# Editing an antibody Fv against a DUF4097 domain-containing protein

The target was a DUF4097 domain-containing protein from Oceanobacillus iheyensis.

Target sequence: MTFDDVVGNITGKTKAGQITFANDHIDQSIQLETGHGKIVLETEQNPANAEFDVQTGSGKIDILGQYTGNTVIGNGENLIKLKTGAGSITIY

Starting Fv, numbered sequentially along each chain: VH: EVKLVESGGGLVKLGGSLKLSCAASGFTFDDYYMSWVRQTPEKRLELVAAIVHDEGYSYYPDTVKGLFTISRDNAKNTLYLQMSRLKSEDTALYYCTRHSGGEQGVPGLLYWGQGTSVTVSS VL: DIVLTQSTSSLSASLGDRVTITCRASQDIYNYLSWYQQRPDGTVKLLIYYASNLLSGVPSRFSGSGSGTDYSLTITNLEQEDIATYFCQQNYSPKKITFGGGTKLEIK

Structure prediction before any mutation:
Amino acid sequence: MTFDDVVGNITGKTKAGQITFANDHIDQSIQLETGHGKIVLETEQNPANAEFDVQTGSGKIDILGQYTGNTVIGNGENLIKLKTGAGSITIY
Amino acid sequence: EVKLVESGGGLVKLGGSLKLSCAASGFTFDDYYMSWVRQTPEKRLELVAAIVHDEGYSYYPDTVKGLFTISRDNAKNTLYLQMSRLKSEDTALYYCTRHSGGEQGVPGLLYWGQGTSVTVSS
Amino acid sequence: DIVLTQSTSSLSASLGDRVTITCRASQDIYNYLSWYQQRPDGTVKLLIYYASNLLSGVPSRFSGSGSGTDYSLTITNLEQEDIATYFCQQNYSPKKITFGGGTKLEIK
């Protein structure tokens, strides 16, 4: 499942497989879930205002090389909720 | 306790090659992103390369893309910079840096080595 | 690329003085602005991140302020050890970080 340069609030859910989201900015509401697989967000700019709510059952969390878990940036206006049962969550 | 020691600098001819090394100690090396930053004779600071925890991703400014290669050997706690086709504007003091890492942090280059000097002569 | 301009390249002040060093960005960087101190021996230390957060162990006479495109580092009660060059750095574009040109601080 792949989202590329999509505007507006994003939701996606799958049982298995990788979810990929790519945009220049992640200044929008995002909710992505997979049972088994990686979640990858690619961005060129750091978020101005975001709340990261990230969970994995058995993988690593890497948010911009800076955080390994939940964090709030700016006013936290845009909720970025990412969940996998098994697999990594990477934002780079 | 954190130490970063650069080596491998020197005098090199135009169009030549040089490989820099950075020996790291005092922290778990493979937990951190690493970078090379250079300081020109005019005292300007420029990022020249960065690398994630492993060799999975590296990034470079356009000025050195295709010419410099950053790499790491996590078993030896060593960061490398391979430089090729060197130009006079590559003359600089090259710093090895470790990113800050950790929660609630914005990326900062928290630890810096002493630098190794590269001079490119005509 | 995001350009950072430190309009003052050199600054002289007396011990005990208060000084302000400025940094202007070519676009909004949403407080993704850090300050570094480079001492005359070449050692570099991170002082401030996210515009105003003082790194643990940095003296409280250092402070950062600003937002949008305009940022400042303020040093009060200048001490001899504050002789250094101060650089701003943005990481709003984390793959393309850039530095200001530096401001050299000298004590008369």

All structures and binding outcomes were computed, and none was measured.

## Round 1. H:E55D

The edit H:E55D shortened a CDR-H2 acid that had no stable target contact (H: and L: mark the binder's heavy and light chains; target residues have no prefix). The predicted affinity class was unaltered, and the edit was not kept. H:H53 gained a hydrogen bond to D62, but the aspartate itself remained unengaged, probably explaining the tolerance.

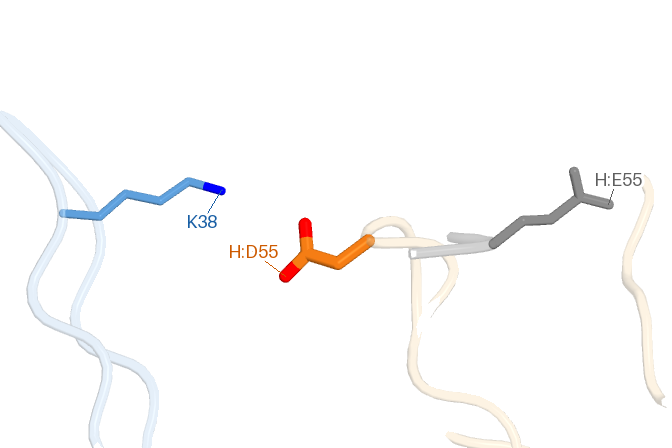
H:E55D near target K38, with the old binder superposed on the new pose (old side chain gray, new orange, target blue). Here and below, any dashes link polar atoms that lie close in one sampled model; the discussion ignores those that don't recur across predictions.

## Round 2. H:Y57F/H:G102S/H:G105P/L:Y92D

H:Y57 in CDR-H2 lay against target Y92, and both CDR-H3 glycines grazed Q66 and Y67. L:Y92 in CDR-L3 covered Q45 and N46. The predicted effect on affinity was strongly detrimental, and the set was discarded. No reliable pose emerged. Lost aromatic packing or a proline-constrained loop may have contributed, but neither was isolated.

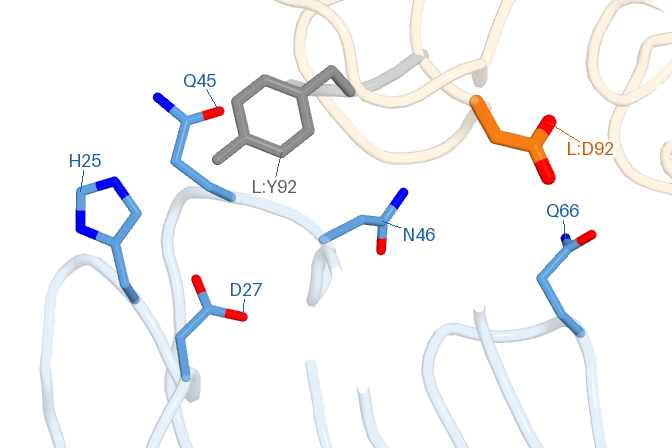
L:Y92D superposed on the earlier pose, near target Q45, N46 and Q66.

## Round 3. L:K95Y

L:K95 in CDR-L3 hydrogen-bonded to the T43 backbone and rested against target Y92. The tyrosine variant showed a large predicted affinity loss and was dropped. It could not be placed confidently, suggesting that a rigid, neutral ring was a poor substitute for a flexible cation.

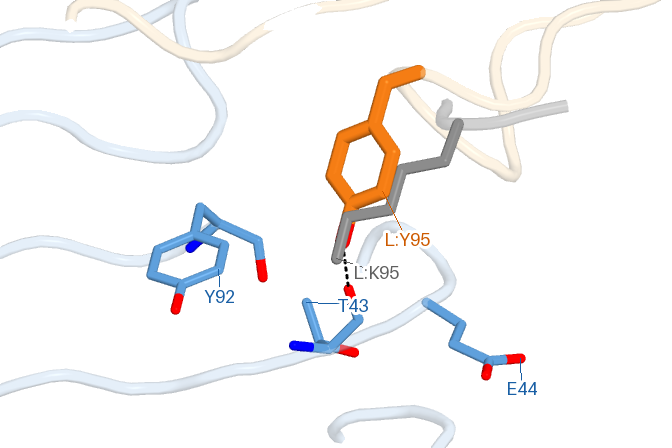
L:K95Y with target T43, E44 and Y92.

## Round 4. H:G102S

H:G102, in marginal contact with Q66 and Y67, became serine. The modelled affinity class was unaltered, and glycine stayed. Serine settled against Y67 and T68, but so small a side chain apparently added little.

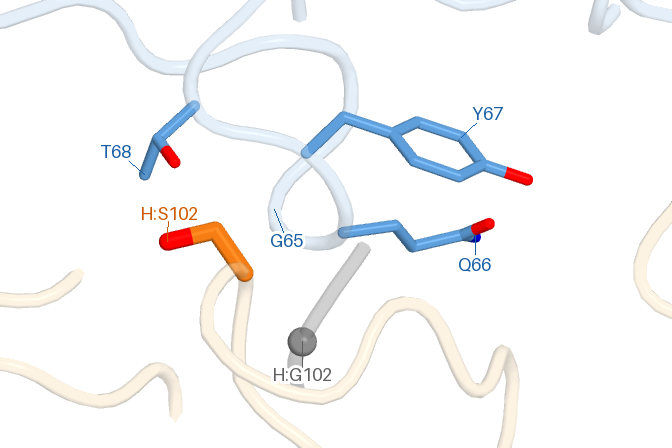
H:G102S with target G65, Q66, Y67 and T68.

## Round 5. L:Y92F

L:Y92 covered Q45 and N46 and shared a backbone hydrogen bond with N46. No effect on affinity was expected from removing its hydroxyl, and the edit was not kept. Phenylalanine preserved these contacts, suggesting that ring and backbone sufficed, although L:S93 lost its hydrogen bond to Q45.

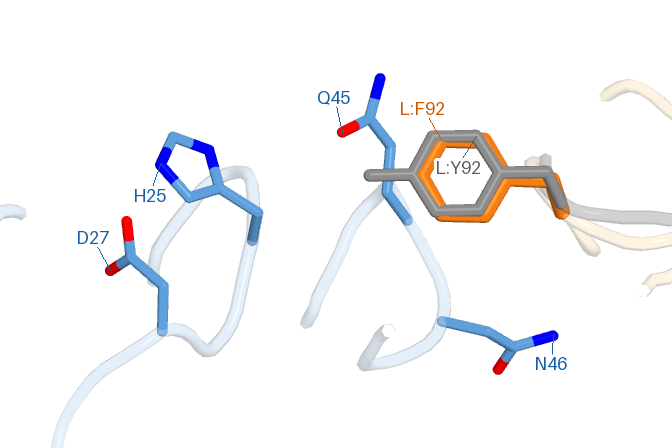
L:Y92F with target H25, D27, Q45 and N46.

## Round 6. H:Y33R/H:Y57W/H:G105R/L:N91R

H:Y33 in CDR-H1 hydrogen-bonded to D62 and touched G65, H:Y57 met target Y92, H:G105 skimmed Q66 and Y67, and the L:N91 backbone bonded to N46. The variant showed a predicted affinity loss and was rejected.

H:R33 formed a salt bridge with D62, H:W57 still met target Y92, H:R105 reached Y67 and N70, and L:R91 added L64 and Q66. However, the pose shifted, separating L:Y30 from A48 and breaking light-chain hydrogen bonds to Q45 and T43. These losses may have outweighed the gains.

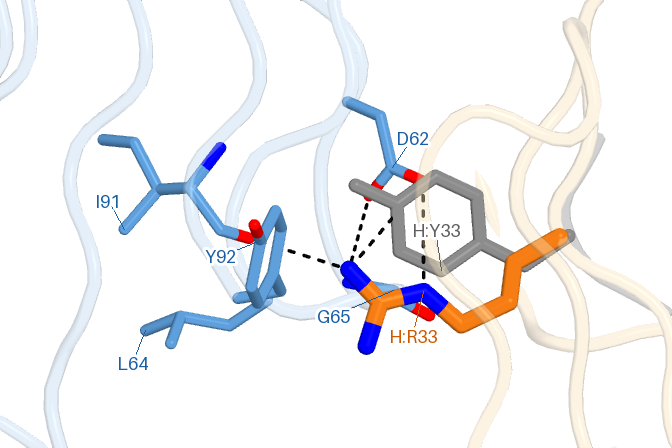
H:Y33R near target D62, L64, G65 and I91, with the old binder superposed on the new pose.

## Round 7. H:G102Q/H:G105M/L:Y32N/L:Y50L

L:Y32 in CDR-L1 lay across N46 and P47 and hydrogen-bonded to the P47 backbone. L:Y50 in CDR-L2 brushed A48, I73 and G74, as the glycines did Q66 and Y67. The predicted affinity class was severely compromised, and the starting design stood. No dependable pose was found. Removing the well-engaged L:Y32 ring was a plausible but unproven cause.

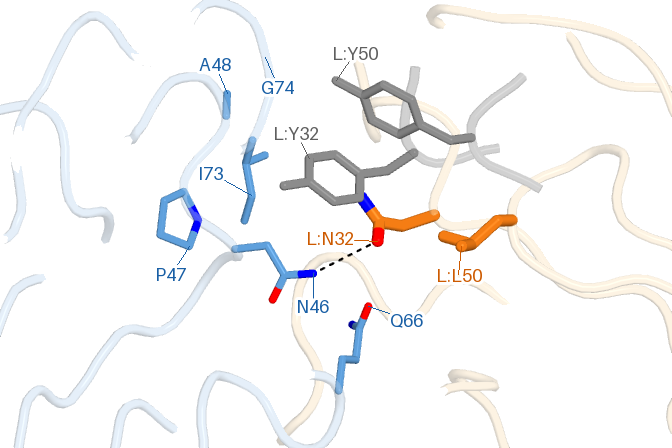
L:Y32N/L:Y50L with target N46, P47, A48, I73 and G74.

## Round 8. H:Y33I/H:G102A/H:P107I/L:Y30E

H:Y33 engaged D62 and G65, H:G102 grazed Q66 and Y67, H:P107 in CDR-H3 met Q66, and L:Y30 in CDR-L1 covered A48. The computed effect on affinity was strongly detrimental, and the edits were dropped. The binder's placement became uncertain, perhaps because two contacting rings were removed together.

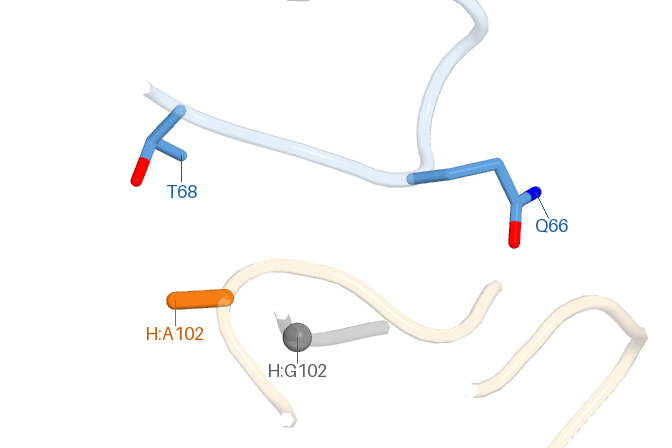
H:G102A with target Q66 and T68.

## Round 9. L:N91Q

L:N91 in CDR-L3 hydrogen-bonded to N46 through its backbone. The glutamine variant showed a predicted affinity gain and became the best design so far. That bond persisted, H:Y33 added packing against D62, and L:K95 left target Y92. The longer amide may have adjusted how the Fv sat, but its own contacts did not explain the gain.

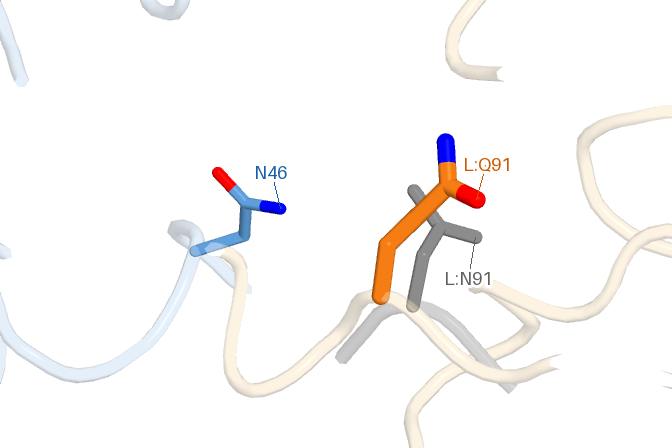
L:N91Q with target N46.

## Round 10. L:S93L

L:S93 in CDR-L3, hydrogen-bonded to Q45, became leucine. The predicted affinity class improved, and the edit was carried forward. Leucine lay against Q45, which now hydrogen-bonded to L:Y92, while H:G105 lost a backbone bond to Q66. The benefit probably came from adding nonpolar contact while Q45 retained a polar partner.

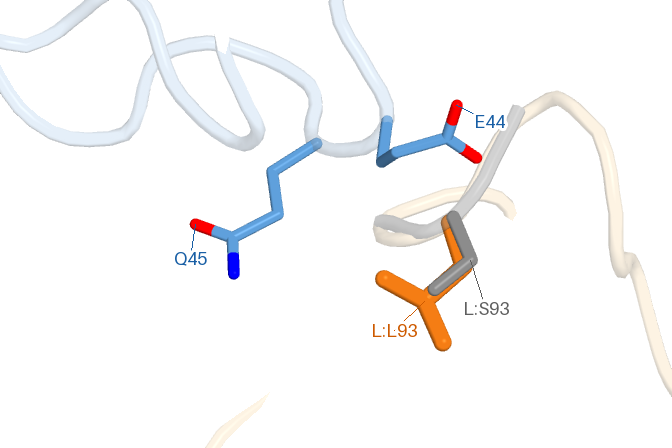
L:S93L with target E44 and Q45.

## Round 11. H:G105N

H:G105, which only skimmed Q66 and Y67, became asparagine. No effect on affinity was expected, and the best design so far stood. The amide merely brushed Q66, presumably too lightly to matter.

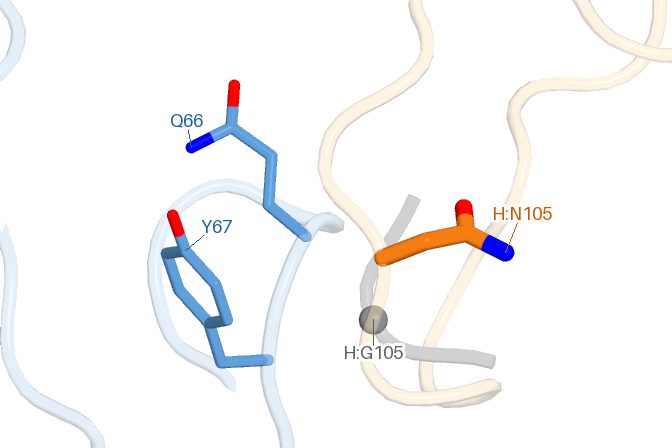
H:G105N with target Q66 and Y67.

## Round 12. L:P94F

L:P94 in CDR-L3 sat against Q45 and N46. The phenylalanine variant showed predicted affinity parity and was not adopted. Its ring also reached T43, E44, L64 and target Y92, but the salt bridge between H:D31 and K60 disappeared, possibly cancelling the broader packing.

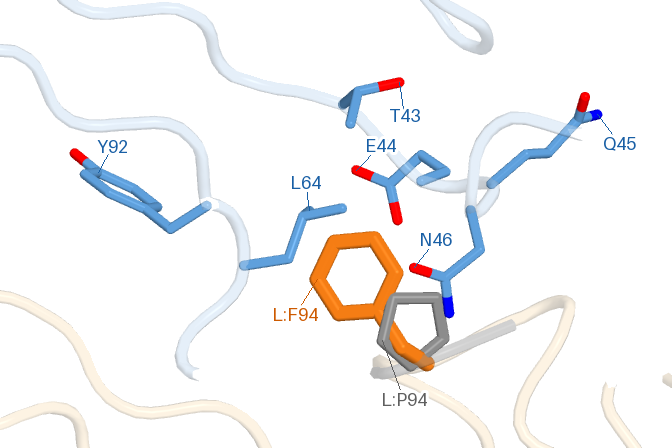
L:P94F with target T43, E44, Q45, N46, L64 and Y92.

## Round 13. H:Y33W

H:Y33 hydrogen-bonded to D62 and lay over D62, L64 and G65. The predicted effect of tryptophan on affinity was beneficial, and the edit was kept. The indole preserved these contacts and reached target Y92, while H:G102 gained a backbone bond to Q66. A larger ring that could still donate a hydrogen bond apparently suited this partly acidic, partly nonpolar patch.

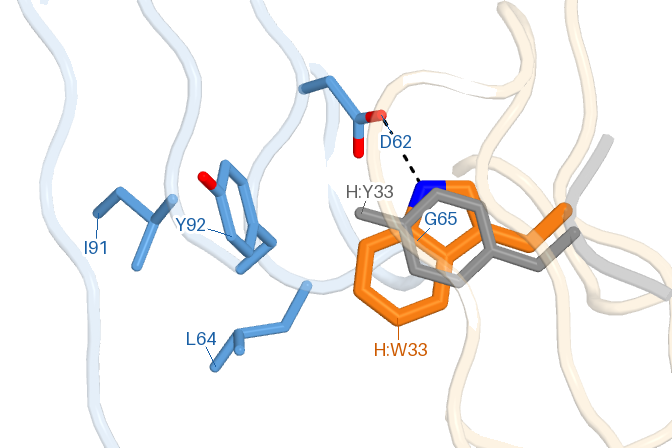
H:Y33W with target D62, L64, G65 and Y92.

## Round 14. L:Y30N

L:Y30, resting on A48, became asparagine. The predicted affinity class was compromised, so tyrosine stayed. Asparagine still touched A48, but L:Y32 lost its packing against P47, suggesting that the L:Y30 ring helped position its neighbour.

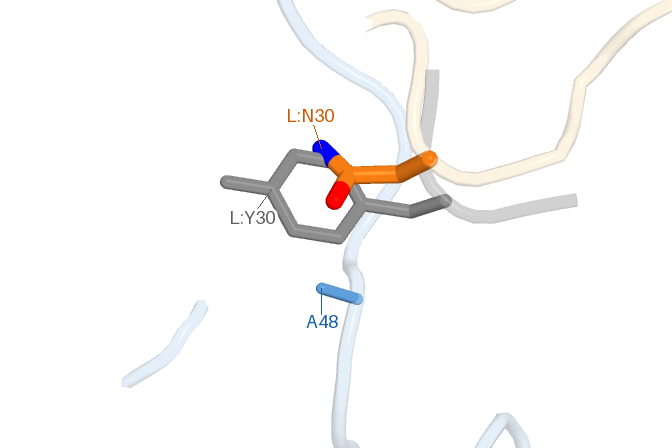
L:Y30N with target A48.

## Round 15. H:H53Y/H:G105N/H:L109I/L:Y92F

H:H53 in CDR-H2 hydrogen-bonded to D62, H:G105 grazed Q66 and Y67, and H:L109 in CDR-H3 had no stable contact. L:Y92 covered and hydrogen-bonded to Q45 and N46. The predicted effect on affinity was beneficial, and all four edits were retained.

H:Y53 lay across K60 and D62, H:N105 met Y67, H:I109 stayed unengaged, and L:F92 gave up only the Q45 hydrogen bond. Q66 exchanged contact with H:P107 for a bond to the H:G108 backbone. H:G105N and L:Y92F had each been neutral in earlier designs, so the other edits or the combination may have been responsible.

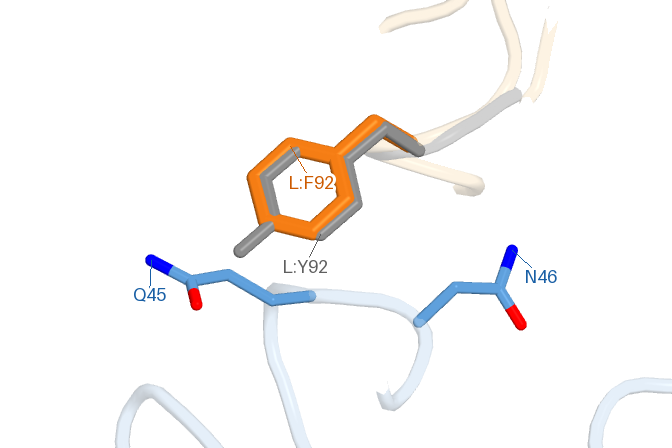
L:Y92F with target Q45 and N46.

## Round 16. L:K95E

L:K95 hydrogen-bonded to the T43 backbone and by now formed a salt bridge with E44. The glutamate variant showed a large predicted affinity loss and was rejected. Both interactions vanished, leaving a glancing contact with target Y92. Glutamate could not donate the hydrogen bond and was probably repelled by E44.

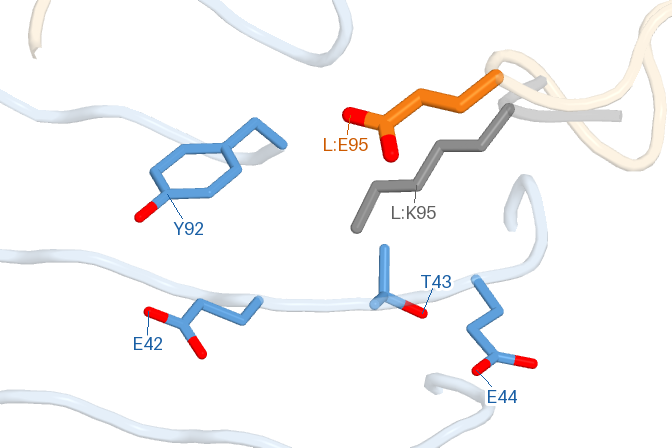
L:K95E with target E42, T43, E44 and Y92.

## Final design

The overall best design carried H:Y33W/H:H53Y/H:G105N/H:L109I/L:N91Q/L:Y92F/L:S93L. It had a confidently modelled interface and was predicted to bind far better than the starting Fv.

Final sequence: VH: EVKLVESGGGLVKLGGSLKLSCAASGFTFDDYWMSWVRQTPEKRLELVAAIVYDEGYSYYPDTVKGLFTISRDNAKNTLYLQMSRLKSEDTALYYCTRHSGGEQNVPGILYWGQGTSVTVSS VL: DIVLTQSTSSLSASLGDRVTITCRASQDIYNYLSWYQQRPDGTVKLLIYYASNLLSGVPSRFSGSGSGTDYSLTITNLEQEDIATYFCQQQFLPKKITFGGGTKLEIK

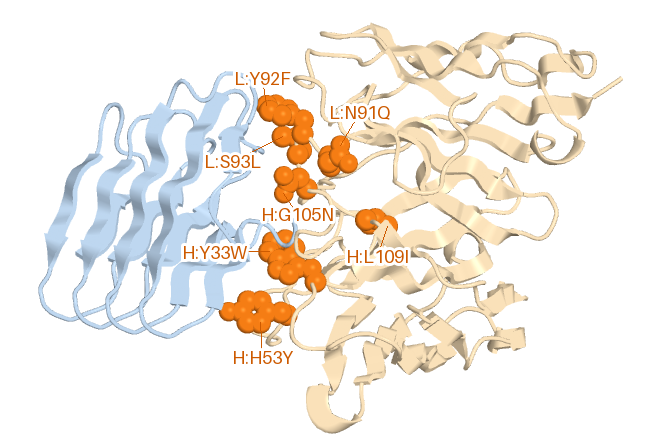
The final complex, with the target pale blue, the binder pale orange and the changed side chains as orange spheres.

## What the predictions favored

Along target T43 to A48, the predictions favored lysine at L:95, tyrosines at L:30 and probably L:32, either tyrosine or phenylalanine at L:92, glutamine at L:91 and nonpolar leucine at L:93. Around D62, L64 and G65, they favored a large aromatic hydrogen-bond donor at H:33. Tyrosines at H:53 and H:57, an H:D31 salt bridge to K60, and CDR-H3 backbone bonds to G65 and Q66 supported this surface, although their separate contributions were not established.

The predictions disfavored an acid or tyrosine at L:95, combinations that stripped out contacting rings, and an arginine-rich set that shifted the pose. Extra contacts alone, as at H:102 or L:94, brought no expected benefit.